Interviewer: How does this 93-residue minibinder sit on its target, a bacterial RES domain-containing protein?

Target: MELWRISNYADLSGIGGLRANGRWHSQGRRIVYLADHPAAALLEMLVHLDRDLLPSSFQLLRIAVPDAIAVETVDEGTLPSAWRTRIGLTRQIGDRWLDRDTSALLRVPSVIVPHARNYLLNPAHHDASAVTVAEIIKAPFDPRLLAT

Starting design: EPRWRRYSTDSVLFAPGLFEVIQELLDLAEELIEALEFPTPEIREDFRRKLRMIRRIARPLSRESERGEADAIDFEALLFQIFGLAEKAEAAA

The two are predicted to dock like this:
Amino acid sequence: MELWRISNYADLSGIGGLRANGRWHSQGRRIVYLADHPAAALLEMLVHLDRDLLPSSFQLLRIAVPDAIAVETVDEGTLPSAWRTRIGLTRQIGDRWLDRDTSALLRVPSVIVPHARNYLLNPAHHDASAVTVAEIIKAPFDPRLLAT
Amino acid sequence: EPRWRRYSTDSVLFAPGLFEVIQELLDLAEELIEALEFPTPEIREDFRRKLRMIRRIARPLSRESERGEADAIDFEALLFQIFGLAEKAEAAA
């Protein structure tokens, strides 16, 4: 399986989670957020960038996941209808998954794109070392995305 | 090798105080913009304006981080924009 991340740092240690919250984790936890497609990874970053401040390029990481790696799933159908706005709920779900330490990967619904999936990597899980950065791709932003 | 290129996003996140490292990176970006030779003064002023925008975005995020309220994606976006501005300034010189 292939997953995707935009980062200037080709590392899967998840140390950024120690210093800030995410949608699926509380600050103080190592975690990596991965997208199921390069376009989804790009969109996740773009929604947080000012158009006047876009860099000329981005670094895309292709993440290789062996088929034997177990993936747990959060089924959107089991979530309350307002789950997208209930960050306390989604953080609790991710935090409990990290505490259980039962899989290297958790598949979660994307807030931004219906039917898209994100994957959370638990770097502390013993199978996490088999999840690797297989390729580092430096690519320009399409000029039509830049402010003119 | 310019000092600002030695910093990485994850190295910034390891520092004891995110606010202090963000300010150091912004100051280094400012030093770069002022030291480079641009084809016109209007180009330098455009980079100065963009740096002021980033400083305005950074201030509340740093405060939120110290209160445990900031999201990692917002800090990643901020660092991405600082590095991008510095790279664009070098390319425009």

Designer: The binder's fourth helix lies across target M45, H48 and L49, while its third meets target D52 and L53. Its first helix reaches target Y9, I15 and R19, and a loop hydrogen-bonds to target N21. All structures and binding changes here are computed predictions, not measurements.

Interviewer: For the first round, does M53K+F80M make the binder stick better?

Designer: Yes, predicted binding improves greatly, and this becomes the working design. Binder K53 keeps methionine's contact with target L53 and adds salt bridges to D50 and D52. Binder M80 still meets target M45 and L49 but gives up the ring's contacts with P55, F58 and F141. Charge pairing plausibly helps, though neither replacement can be credited alone.

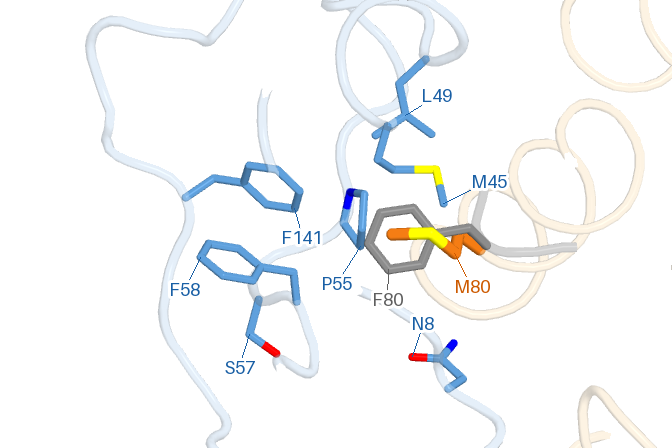
F80M near target M45, L49, P55 and F141, with the old side chain gray, the new one orange and target residues blue. These views use one predicted model apiece and draw its polar contacts as dashes; the text goes by what most predictions agree on, which may be fewer bonds.

Interviewer: I'm worried A77L might wreck binding. Should I be?

Designer: Yes, binding is predicted to worsen, so alanine stays. It rests against target H48. Leucine also reaches target L49, but binder I73 loses target M45, suggesting that the extra bulk disturbs its neighbours.

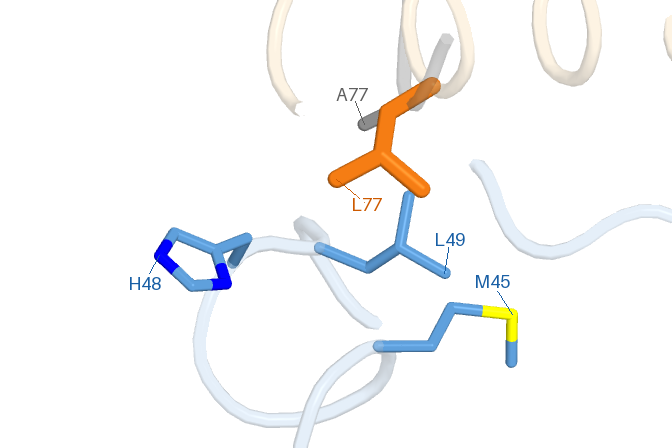
A77L beside target M45, H48 and L49.

Interviewer: True or false: F14E would boost affinity.

Designer: True, computed affinity rises, and E14 is carried forward. In the first helix, phenylalanine lies against target Y9 and I15. Glutamate keeps the I15 contact and hydrogen-bonds to Y9, although a backbone bond to target R19 goes. This spot may prefer a flexible polar side chain to a ring.

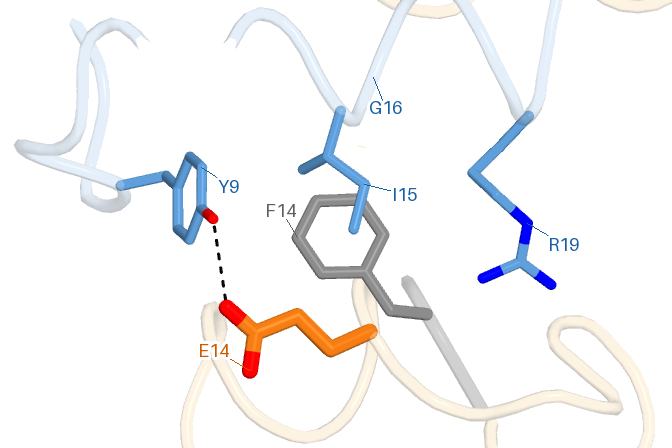
F14E with target Y9, I15 and R19.

Interviewer: With E14 in place, does A77L make the binder stick better?

Designer: No, modelled binding is far worse, and we keep alanine. Leucine extends beyond target H48 to M45 and L49, while binder I73 again loses M45 and binder D74 loses its hydrogen bond to H48. A small residue probably lets the helix sit close.

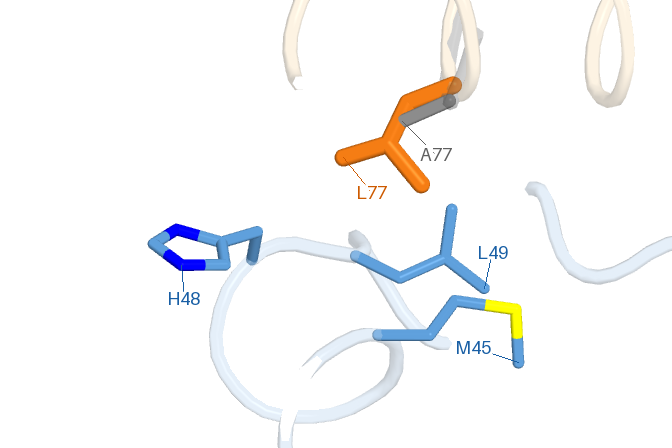
A77L among target M45, H48 and L49.

Interviewer: Should I worry that R49Y might wreck binding?

Designer: No, it seems to leave predicted binding alone. The third-helix arginine forms a salt bridge with target D52, which tyrosine only grazes, so that bridge looks dispensable. The working design retains R49.

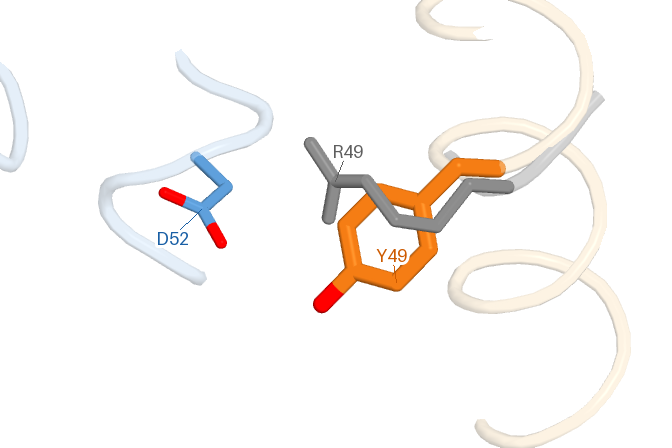
R49Y near target D52.

Interviewer: True or false: E14K would raise affinity.

Designer: False; expected affinity stays level, and E14 remains. Lysine still meets target I15 but loses the hydrogen bond to target Y9, which binder D10 picks up. Since opposite charges fare alike, the earlier gain probably does not depend on negative charge.

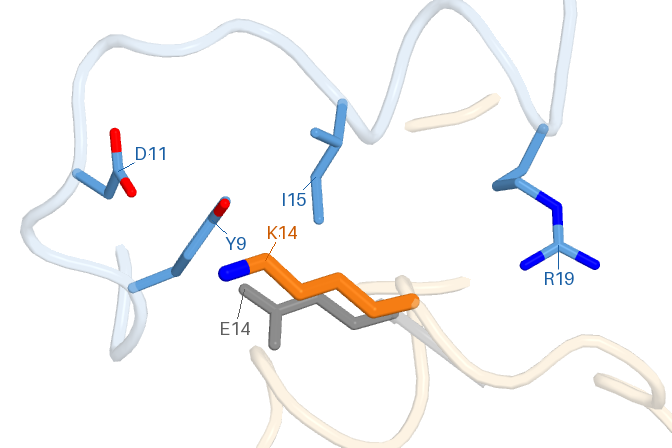
E14K with target Y9, D11, I15 and R19.

Interviewer: Does A72L give a tighter hold?

Designer: No, computed binding stays roughly where it is, so leucine is not adopted. Here, at the start of the fourth helix, either residue bonds backbone to backbone with target N21. Leucine adds contact with target G16, perhaps offset by losses at target S7, N8 and Y9.

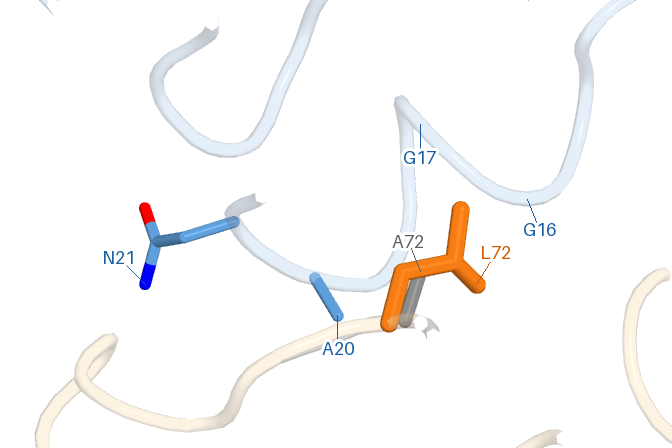
A72L beside target G16, A20 and N21.

Interviewer: I'm concerned F75I might spoil binding. Should I be?

Designer: No, it is predicted to enhance binding and joins the working design. The fourth-helix phenylalanine leans on target A20, which isoleucine hardly reaches. Meanwhile, binder E76 settles against target S7 and gains a hydrogen bond to the backbone of target N8. Removing the ring may let that neighbour sit better.

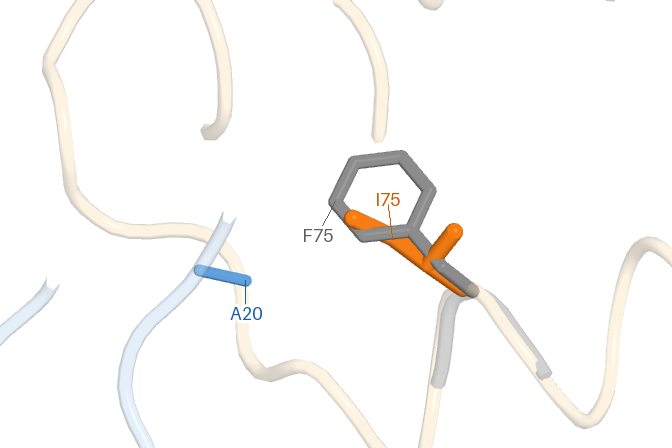
F75I near target A20.

Interviewer: True or false: T9E would increase affinity.

Designer: False; modelled affinity falls, so threonine stays. Both residues touch target N8 from the first helix. Glutamate adds a hydrogen bond to it, but binder E76 loses its own bond to the N8 backbone, possibly a poor exchange.

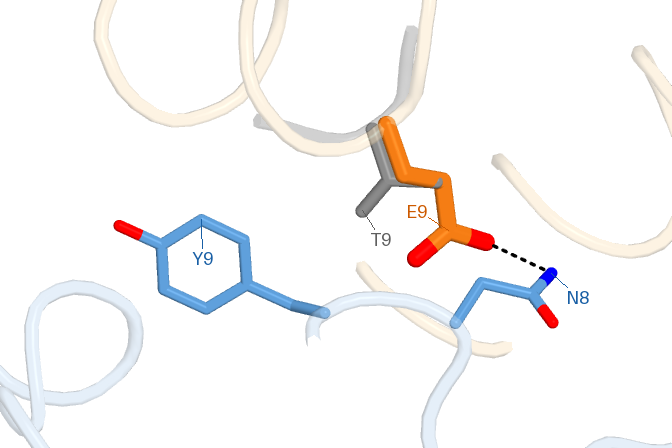
T9E beside target N8 and Y9.

Interviewer: Does M80A help the binder stick?

Designer: No, it weakens predicted binding, and methionine is retained. Binder M80 nestles against target M45 and L49, whereas alanine only brushes M45 and P55. A methyl group is probably too short to cover this hydrophobic patch.

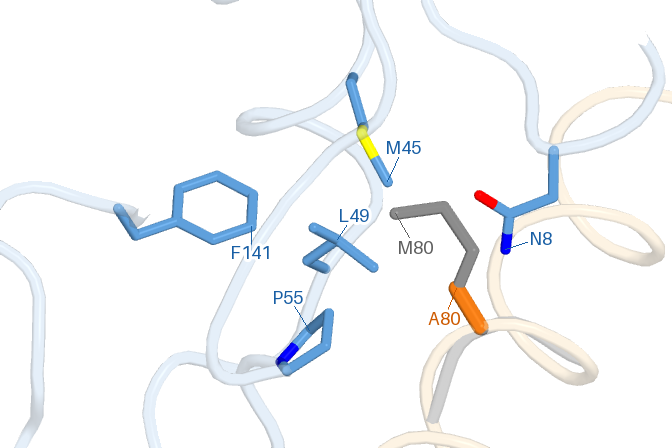
M80A with target M45, L49 and P55.

Interviewer: Is there reason to fear that G68R+Q81F might harm binding?

Designer: Yes, binding is expected to worsen, so neither is kept. Binder loop position 68 holds its backbone bond to target N21 either way. At binder position 81, phenylalanine preserves contact with target L49 and L53 but cannot make glutamine's hydrogen bond to the D50 backbone. That loss may matter, though this round cannot separate the replacements.

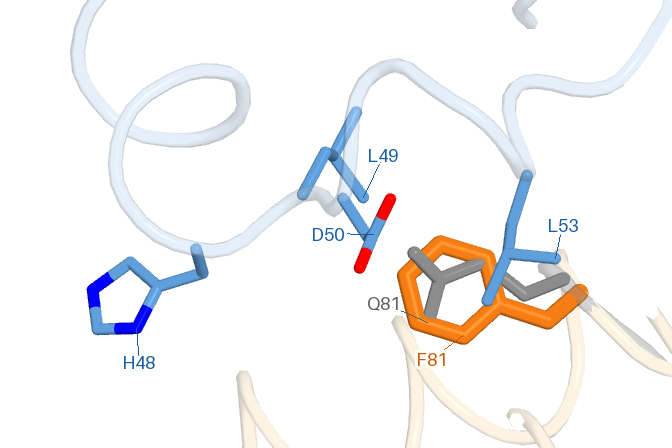
Q81F among target L49, D50 and L53.

Interviewer: True or false: L13E would boost affinity.

Designer: False; predicted affinity drops sharply, and leucine stays. Binder L13 rests on target Y9, with its backbone bonded to target R19. Glutamate does neither, merely skimming target I15, and the binder shifts on the target. This first-helix site seems to need a hydrophobic anchor.

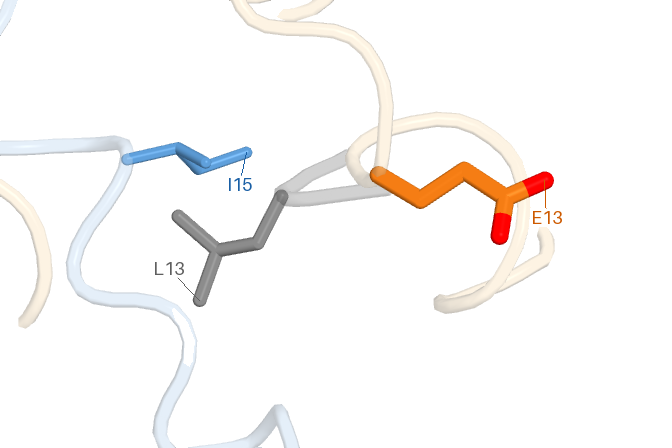
L13E near target I15, with the old binder laid onto the new pose.

Interviewer: Does I54K+E69Q make the binder hold on better?

Designer: No, computed binding is much worse, and both are dropped. Binder position 54 still meets target L53, and loop position 69 remains at the fringe of target N21. Binder E76 loses its bond to target N8, but the contacts hardly explain so large a fall. Placing a charge against hydrophobic L53 is one possible cost.

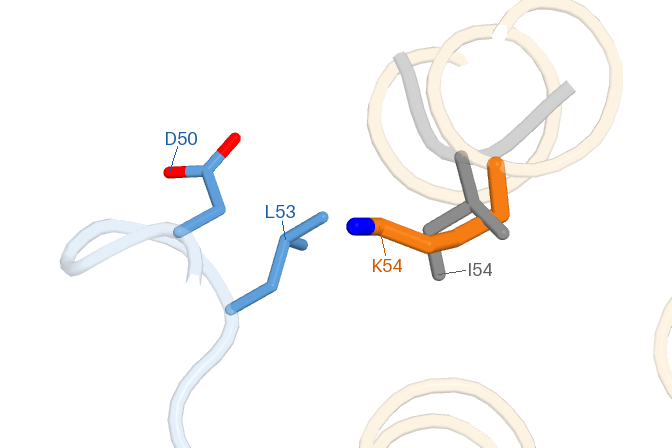
I54K beside target D50 and L53.

Interviewer: I'm worried L13A+K50E might undermine binding. Should I be?

Designer: Yes, binding is predicted to suffer badly, so the working design stands. Alanine keeps the backbone bond to target R19 but loses leucine's contact with Y9. At binder position 50, glutamate keeps target L53 but loses D52, whose charge may repel it. Either replacement, or both, could be responsible.

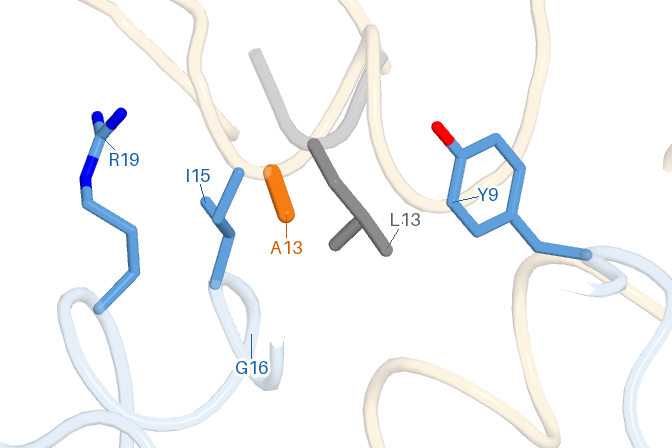
L13A with target Y9, I15 and R19.

Interviewer: True or false: K53R would improve affinity.

Designer: False; modelled affinity is about level, and lysine stays. Arginine also lies against target D50 and L53, keeping the salt bridge to D50 while losing the one to D52. Either positive side chain appears to suit this acidic loop.

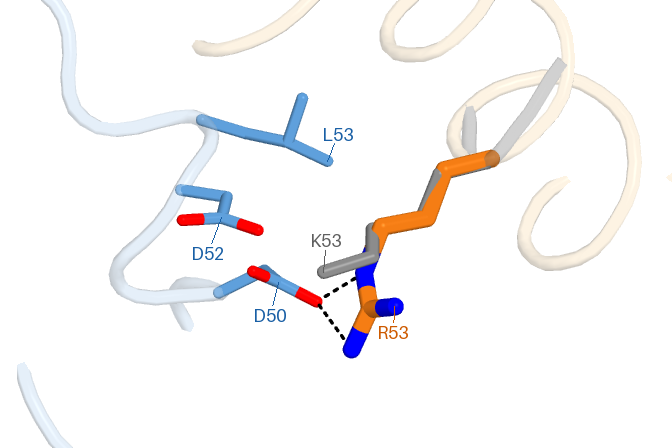
K53R beside target D50, D52 and L53.

Interviewer: Which design comes out best overall?

Designer: The one carrying F14E+M53K+F75I+F80M. Its interface is confidently modelled, and it is predicted to bind far better than the start.

Final design: EPRWRRYSTDSVLEAPGLFEVIQELLDLAEELIEALEFPTPEIREDFRRKLRKIRRIARPLSRESERGEADAIDIEALLMQIFGLAEKAEAAA

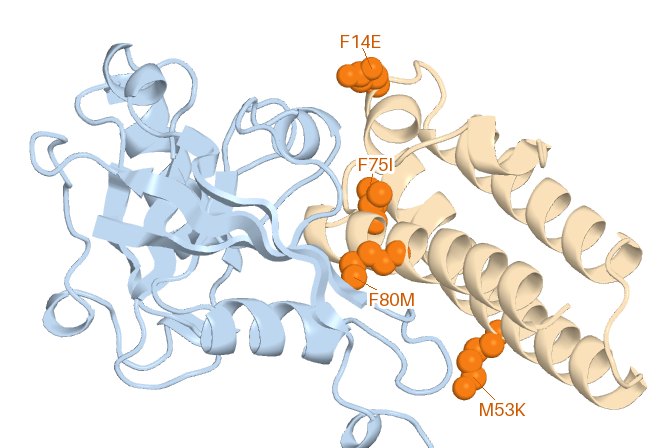
The final complex, with the target pale blue, the binder pale orange and side chains that differ from the start as orange spheres.

Interviewer: What does this target want from a binder?

Designer: The predictions favor hydrophobic contacts bordered by matching charges and hydrogen bonds. On the binder, that means leucine at 13 against target Y9, a substantial nonpolar residue such as methionine at 80 against target M45 and L49, and lysine or arginine at 53 facing the acidic loop. They favor a small alanine at 77, isoleucine over phenylalanine at 75, and a flexible polar residue of either charge at 14. Binder E76 appears worth keeping within reach of target R5, S7 and N8, along with the backbone bonds to target R19 and N21.

Binder K50, I54 and Q81 also look worth preserving, though that evidence comes only from paired replacements, while positions 49 and 72 tolerate the changes tried. The predictions argue against extra bulk at 77, trimming 80 to alanine, and glutamate at 9 or 13.